# Reading a Minibinder Interface on a DUF2059 Protein

## The starting design and how it sits

The target is a DUF2059 domain-containing protein from Bacteroidota, and the sequence used may be one domain of it. The binder is a 93-residue minibinder whose three helices are numbered from its N-terminus. Structures and outcomes alike are computed here; none was measured in an experiment.

Target sequence: MKKSLLILSFCVLSLSANAQSTSKIQKINQLLELTGSGKMAIQMMDQMMGSLKISHSKTSEDFLKEFKKEVKAEDITNMIIPIYDKHYTESDIDQLIAFYNSPIGKKMISTMPQVMQESMIVGQNWAKQIIEKSQAKLKEKNNLEK

Starting binder sequence: SDEEEEEARRRFAERLLRQFFRALKRQARAVAEKYEADDSGDEELRRARRELARKLRRVMEMLEKQMDNDDVDVDDKAKLVRFVSMAVRLASQ

A model of the two together, with the target as the first chain:
Amino acid sequence: MKKSLLILSFCVLSLSANAQSTSKIQKINQLLELTGSGKMAIQMMDQMMGSLKISHSKTSEDFLKEFKKEVKAEDITNMIIPIYDKHYTESDIDQLIAFYNSPIGKKMISTMPQVMQESMIVGQNWAKQIIEKSQAKLKEKNNLEK
Amino acid sequence: SDEEEEEARRRFAERLLRQFFRALKRQARAVAEKYEADDSGDEELRRARRELARKLRRVMEMLEKQMDNDDVDVDDKAKLVRFVSMAVRLASQ
């Protein structure tokens, strides 16, 4: 009886510790999958690799090609999990999952690509407008100095 | 002369790049060893960490080959080192 109680107590403590740790890590992975963070990280990596392709060096291109084969979205997700674990509590992760599963959270995820694209177009048009005003001002100044 | 100034800048850049590469190599080794030694989490996460360590070592081997290749100019070497440094920094979190 006494030995059985000690064994049960040890097993319960072990199960509780493992379940808590696994549960938070599994929740973070669930959150990252829900938001598409791994896929987005690969897209960002592709953009960074594109910005490095300035040289005609075949060796540098082969390196980037092999790097892309070696590193997958899951690898990036697995590197990010500890960052979330460090900065957020399990309760924070639960609330984030609940938010992104809500109707407005789902809408945010689904509309973000289009919202970003439209926002970039607005910024491009504003920048073009500033450039055109600056050029017109320079042209006006040159005419007055004649 | 302008040629002497450019050669001096190139030599300085090459020394800095080699120092940075050596530091990156030490950091990558430490991160890989940390991942290989970490037994926390479930079996799937432990396997993932060992695979990440293997991939990190592989990437550093690939980078070192570029650093030792005289046909790759210093500018391209610097771009590759900076790219890999960002990946190692993420993995070191």

In the starting model, binder helices 2 and 3 did most of the work, lying over a largely helical surface of the target. The centre of that surface was greasy. Binder F83, on helix 3, sat among target residues M45, M48, M49, L52, L64 and F67, while binder L80 and V84 rested against target F63. From helix 2, binder V59 met target F67, and M62 reached target F63, E66 and F67.

Around this centre the chemistry became more polar. Binder K55 and R58 faced the target's acidic E70, with K55 also pairing with D75. Binder L52 lay against target D75, N78 and M79. Near the target loop that runs from K53 to S57, binder D76 hydrogen-bonded to S55. At the binder's C-terminal end, Q93 touched target I83.

## The middle of helix 2 and the C-terminal tail

The first variant carried the mutation L52K on helix 2, and it was a poorer predicted binder than the starting design. L52 had been resting against target D75, N78 and M79; K52 kept no lasting contact with the target. Some neighbouring contacts also went, including those of binder L45 with I25 and V84 with F63. A likely reason is that a charged side chain was a poor substitute for a greasy one beside M79, and the nearby acid D75 did not hold the lysine in the model. The starting design remained the current lead.

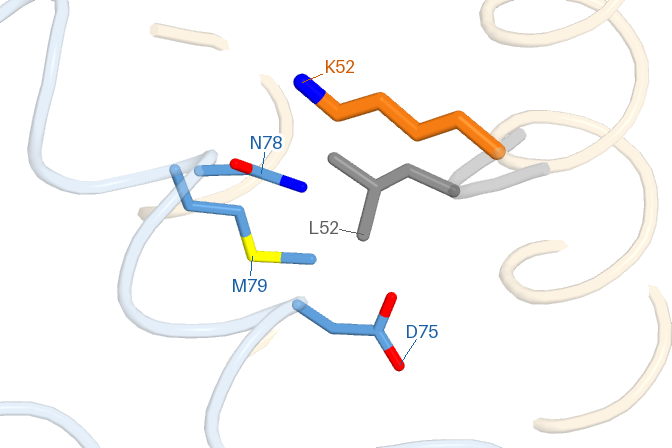
Close-up of L52K, with the old side chain in gray, the new one in orange and target residues D75, N78 and M79 in blue. The close-ups each come from a single predicted structure, whose polar contacts are dashed; the discussion ignores those that don't recur across predictions.

Q93A shortened a side chain in the C-terminal tail, and the modelled interface was essentially unchanged. Q93 had lain against target I83, and A93 still did. The polar end of the glutamine had made no recorded hydrogen bond, so there was probably little for alanine to lose. With no gain predicted, the mutation was not kept.

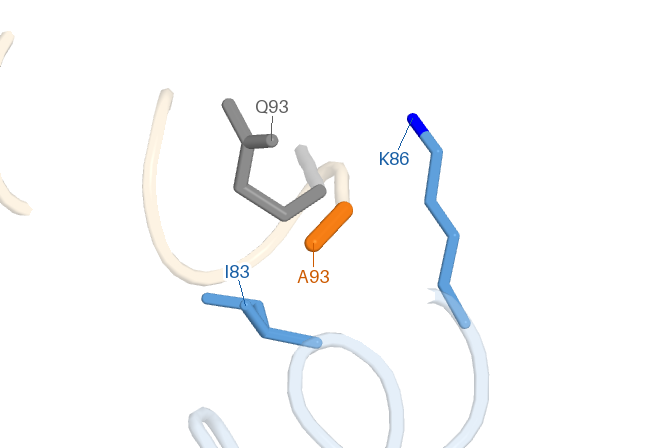
Close-up of Q93A, with target residues I83 and K86.

The next variant, K55E, reversed a charge in the middle of helix 2, and the modelled interface deteriorated sharply. In the current lead, K55 formed salt bridges and close contacts around the target's acidic patch: it paired with D75, lay against both E70 and D75, and its side chain hydrogen-bonded to the backbone of E70. For E55 the model gave no trustworthy placement, so its new contacts cannot be read. The probable cause is repulsion, since a glutamate here would bring negative charge towards two acids. The lysine stayed.

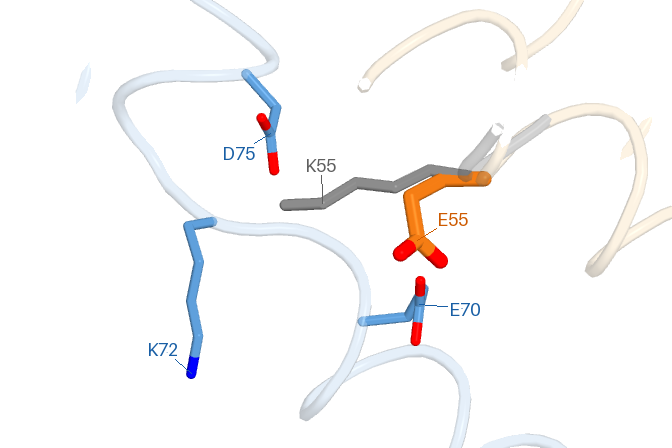
Close-up of K55E, with the variant laid onto the earlier design's pose and target residues E70, K72 and D75 shown.

At the same position, K55H also underperformed the current lead in silico by a wide margin. Again the complex could not be placed reliably, leaving no contacts to compare with the lysine's links to E70 and D75. Histidine is shorter than lysine and mostly uncharged at neutral pH, so it would be expected to answer the two acids less well. The current lead was still the starting design.

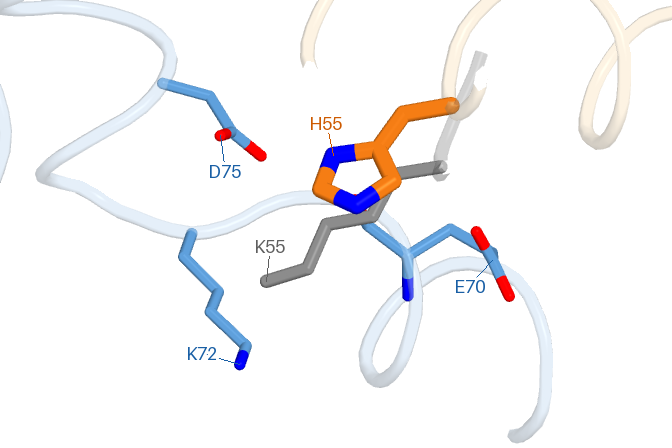
Close-up of K55H, with target residues E70, K72 and D75.

## Helix 2 along F67, E70 and M79

V59I added a single carbon to a side chain on helix 2, and this variant was a better predicted binder than the starting design. Both V59 and I59 lay against target F67, so the partner itself did not change. The larger greasy side chain may have covered that aromatic ring more fully. Elsewhere, the side chain of binder Q66 gained a hydrogen bond to the backbone of target T59, while M62 lost its contact with F67 and L90 its contact with M79. V59I was carried forward as the current lead.

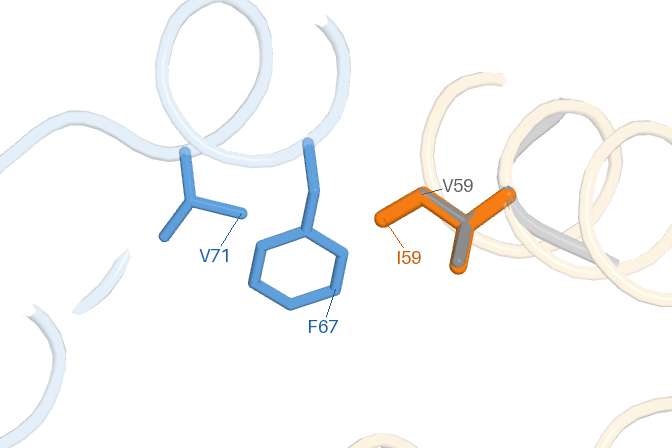
Close-up of V59I, with the old binder laid onto the new pose and target residues F67 and V71 shown.

K55N, now made in the V59I background, gave a far poorer predicted binder than the current lead. The lysine's salt bridge to D75 and its contacts with E70 had no readable replacement, because the model again failed to settle on a dependable pose. Asparagine is polar but short and neutral, which suggests that polarity alone does not satisfy this acidic patch. The mutation was dropped.

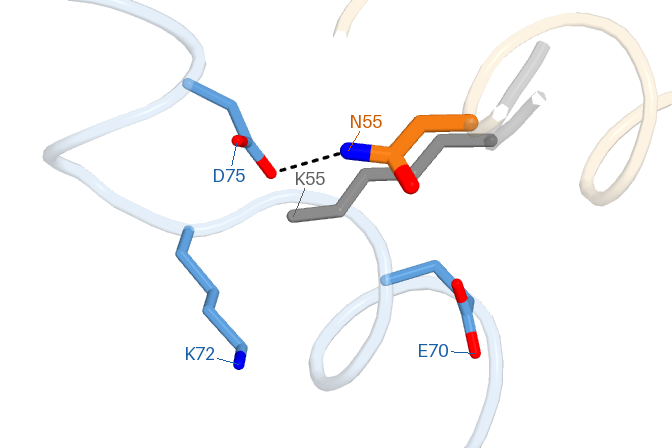
Close-up of K55N, with target residues E70, K72 and D75.

L52T returned to the spot beside M79, and the modelled interface deteriorated markedly. T52 still met target M79 but lost the leucine's contacts with D75 and N78. The smaller, partly polar side chain probably filled the space less well. Even so, the contacts do not explain why threonine fared so badly when it kept one partner and the earlier lysine at this position kept none. L52 was retained.

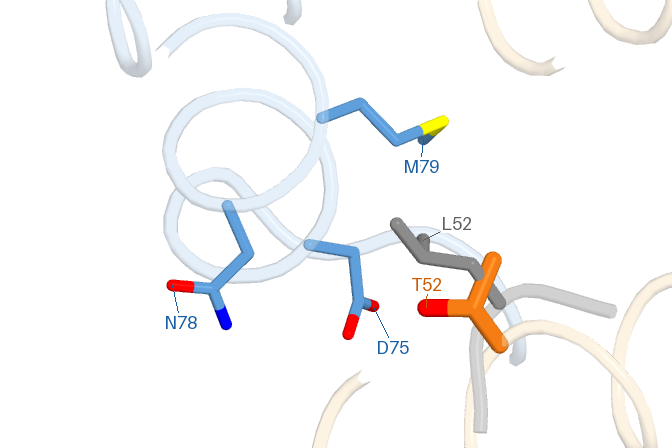
Close-up of L52T, with target residues D75, N78 and M79.

## Helix 3, from the methionine cluster to the S55 loop

F83Y placed a hydroxyl group on the ring at the heart of the greasy centre, and the variant underperformed the current lead in silico. F83 had touched M45, M48, M49, L52, L64 and F67 of the target; Y83 held on to M45, M49, L64 and F67 but lost M48 and L52. Binder A87 and A91 picked up contacts with F67 and M79, while Q66 lost its hydrogen bond to the backbone of T59. The likely problem was a polar group placed among greasy side chains. F83 stayed in the current lead.

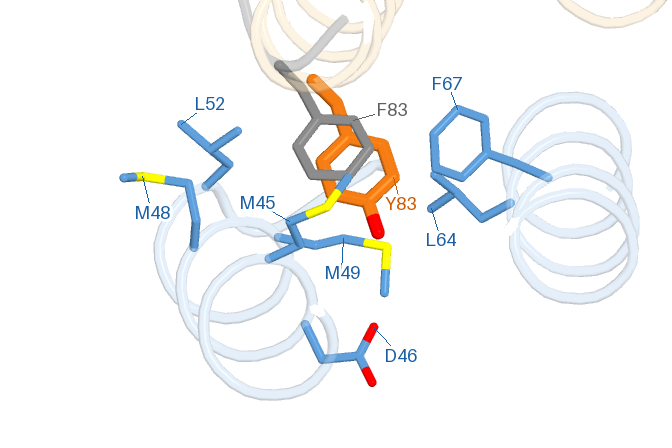
Close-up of F83Y, with target residues M45, D46, M48, M49, L52, L64 and F67.

D76Y swapped a small acid for a large aromatic residue at the start of helix 3, and it was a far poorer predicted binder. In the current lead, D76 lay against target I54. Y76 moved to L52 and S60, and its side chain hydrogen-bonded to the backbone of S60. Yet contacts were lost nearby: binder L63 came away from F63, and both L80 and F83 came away from L64. The bulky ring may have disturbed the greasy packing next door, at a cost its new contacts did not repay. The aspartate was kept.

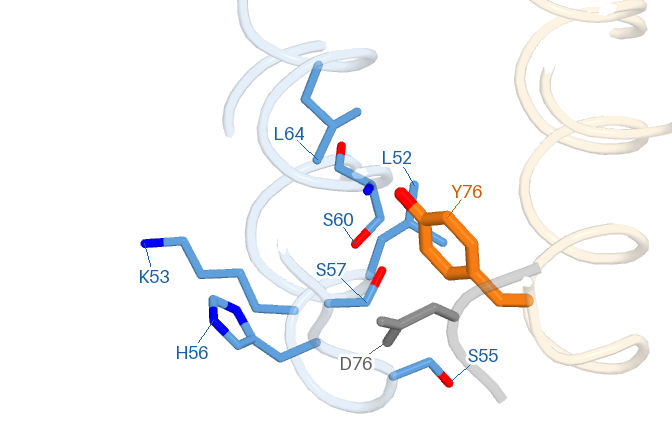
Close-up of D76Y, with target residues L52, K53, S55, H56, S57, S60 and L64.

## Helix 2 beside E70 and E66

With K55Y, an aromatic side chain replaced the lysine facing E70 and D75, and the modelled interface again fell far below the current lead. No reliable pose emerged, so whether the tyrosine touched anything useful is unknown. It is a large side chain with a polar tip, but it lacks the positive charge that had paired with D75, and that loss is the simplest explanation. The current lead still carried K55.

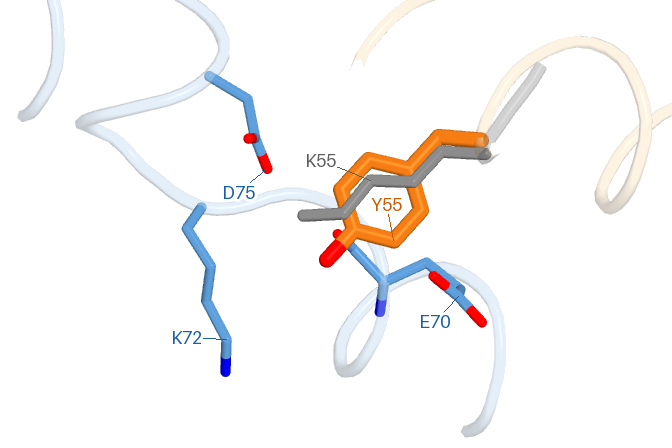
Close-up of K55Y, with the variant laid onto the earlier design's pose and target residues E70, K72 and D75 shown.

I59L exchanged one greasy side chain for another of equal size but different branching, and it made a poorer predicted binder. L59 kept the isoleucine's contact with target F67 and even added one with E70. The contacts therefore do not account for the decline, and greasy bulk alone cannot be all that matters at this position. I59 remained in place.

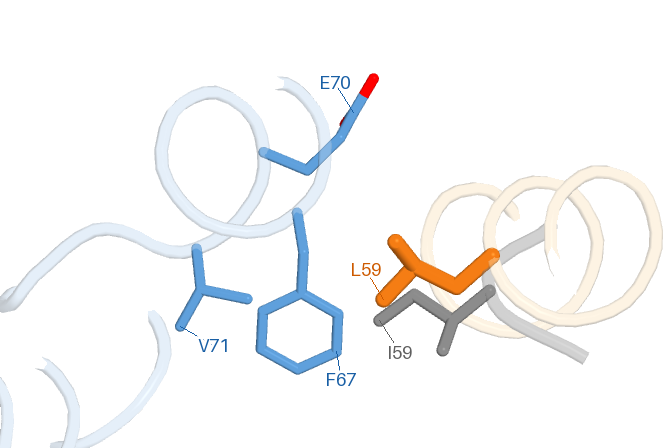
Close-up of I59L, with target residues F67, E70 and V71.

M62R put a positive charge one helical turn beyond R58, and the variant outperformed the current lead in silico. M62 had rested against target F63 and E66. R62 kept both partners and added a salt bridge with E70, so the opposite charges plausibly account for the gain. There were changes nearby too: binder L45 now touched N78, and Q66 hydrogen-bonded to T59. The new current lead carried V59I and M62R.

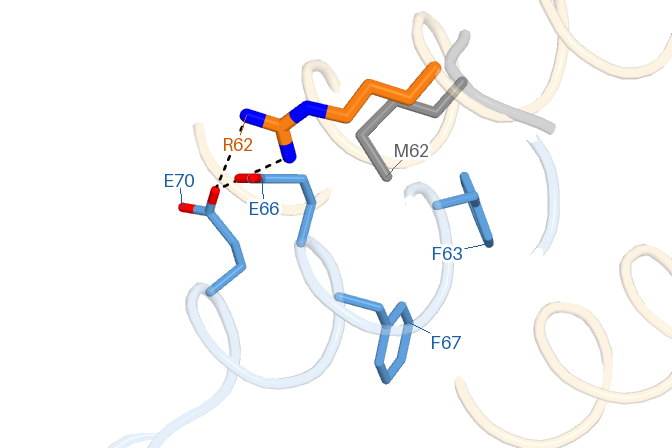
Close-up of M62R, with target residues F63, E66, F67 and E70.

## Helix 3 over F63 and F67

V84Y replaced a compact greasy side chain with a much larger aromatic one, and the modelled interface deteriorated severely. V84 had rested against target F63. Y84 came with no dependable pose, so its contacts cannot be described. The tyrosine was perhaps simply too large for a place that valine had filled. V84 was retained.

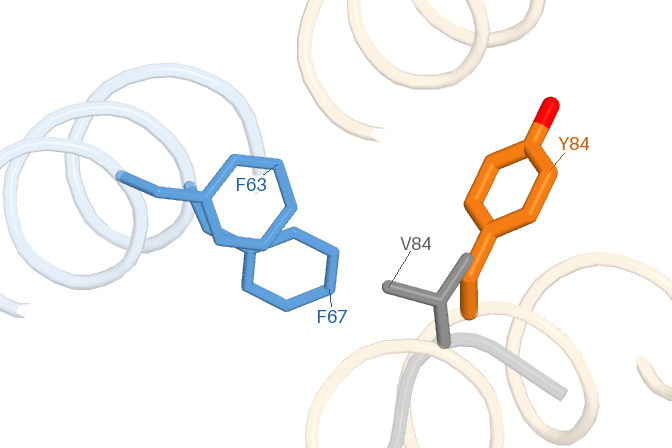
Close-up of V84Y, with target residues F63 and F67.

F83M removed the aromatic ring from the greasy centre while keeping a greasy side chain, and it was a poorer predicted binder than the current lead. M83 still met M49, L52, L64 and F67 of the target and gained F63, but it lost M45 and M48. Binder A87 gained a contact with F67, and Q66 lost its hydrogen bond to T59. Losing the broad, flat ring is a reasonable explanation, since M83 remained greasy and still had many partners. F83 stayed.

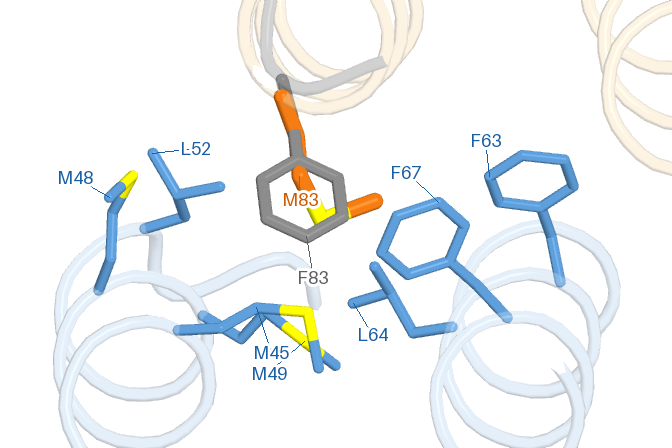
Close-up of F83M, with target residues M45, M48, M49, L52, F63, L64 and F67.

## Around N78, P82 and M79

R49H changed a helix 2 residue that had made no lasting contact with the target, and the modelled interface improved. H49 lay against target N78 and P82, and its side chain hydrogen-bonded to the backbone of N78. Histidine's ring can both pack and hydrogen-bond, which probably suited this mixed surface better than an arginine that had found no partner. The mutation joined V59I and M62R in the current lead.

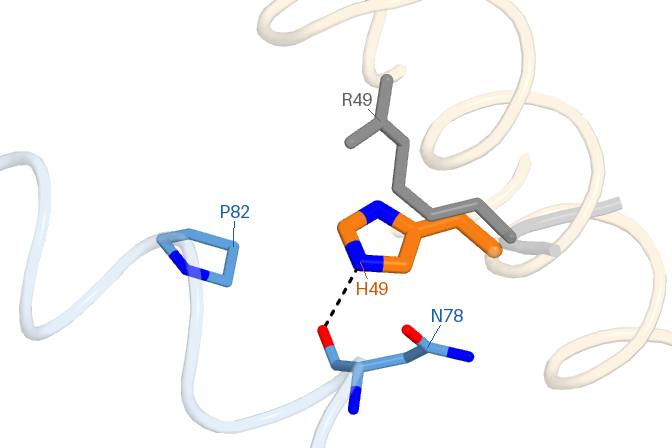
Close-up of R49H, with target residues N78 and P82.

A87F enlarged a small side chain on helix 3, and the variant performed about as well as the current lead in silico. A87 had only grazed target F67, whereas F87 lay against F67, V71 and M79. Binder L90 also gained a contact with I76, but Y35 on helix 1 lost its contact with M79. That loss may have offset part of the benefit, though the contacts do not fully explain why so much added greasy surface brought no predicted gain. The mutation was not carried forward.

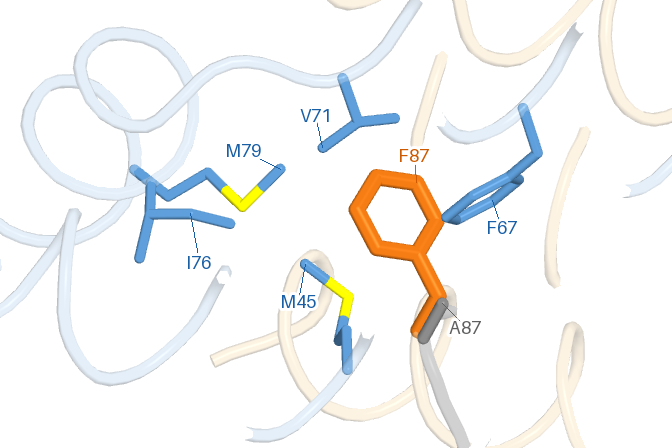
Close-up of A87F, with target residues M45, F67, V71, I76 and M79.

## The final design

The best design overall was the R49H variant, which combined V59I, M62R and R49H. It was a far better predicted binder than the starting design, and its modelled interface was a confident one.

Final binder sequence: SDEEEEEARRRFAERLLRQFFRALKRQARAVAEKYEADDSGDEELRRAHRELARKLRRIMERLEKQMDNDDVDVDDKAKLVRFVSMAVRLASQ

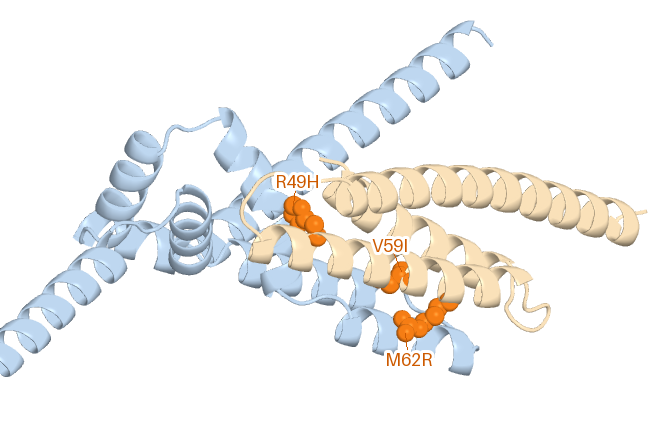
The whole final complex, with the target in pale blue, the binder in pale orange and the side chains that differ from the starting design as orange spheres.

In this model, binder F83 still occupied the cluster of M45, M48, M49, L52, L64 and F67. Binder K55, R58 and R62 all paired with target E70, and K55 also reached D75. H49 held the N78 and P82 side of the site. At the other side, binder Q66 hydrogen-bonded to T59 and S60, while D76 and K79 hydrogen-bonded to the backbone of the loop region around L52, K53 and S55.

## What this target wants from a binder

The predictions favor a greasy, aromatic centre bordered by positive charge. Position 83 carries that centre and favors phenylalanine: adding a hydroxyl group or replacing the ring with methionine each weakened the modelled interface. Next to it, position 84 favors a compact greasy residue such as valine over tyrosine.

Position 55 gave the most consistent lesson. Lysine suits the target's E70 and D75, and every replacement tried, whether acidic, neutral and polar, or aromatic, was predicted to be far worse. Arginine was not tested there. Position 62 also favors a positive charge, as arginine can reach E70 while keeping its contacts with F63 and E66.

Positive charge is not welcome everywhere on helix 2, however. Position 52, beside M79, favors leucine over both lysine and threonine. Position 59, against F67, favors isoleucine over valine and leucine, although the contacts do not show why leucine falls short. At position 49, histidine is favored over arginine for meeting N78 and P82, a lesson that rests on a single comparison.

At position 76, near the S55 loop, the small acidic aspartate is favored over a bulky tyrosine. Positions 87 and 93 look more forgiving: a larger side chain at 87 and a smaller one at 93 each left the prediction about the same.

The main things to avoid, then, are losing the positive charge opposite E70 and D75, placing polar groups in the methionine and phenylalanine cluster, and forcing large rings into positions 76 and 84. New contacts alone are a weak guide, because D76Y, I59L and A87F all gained some without a predicted improvement.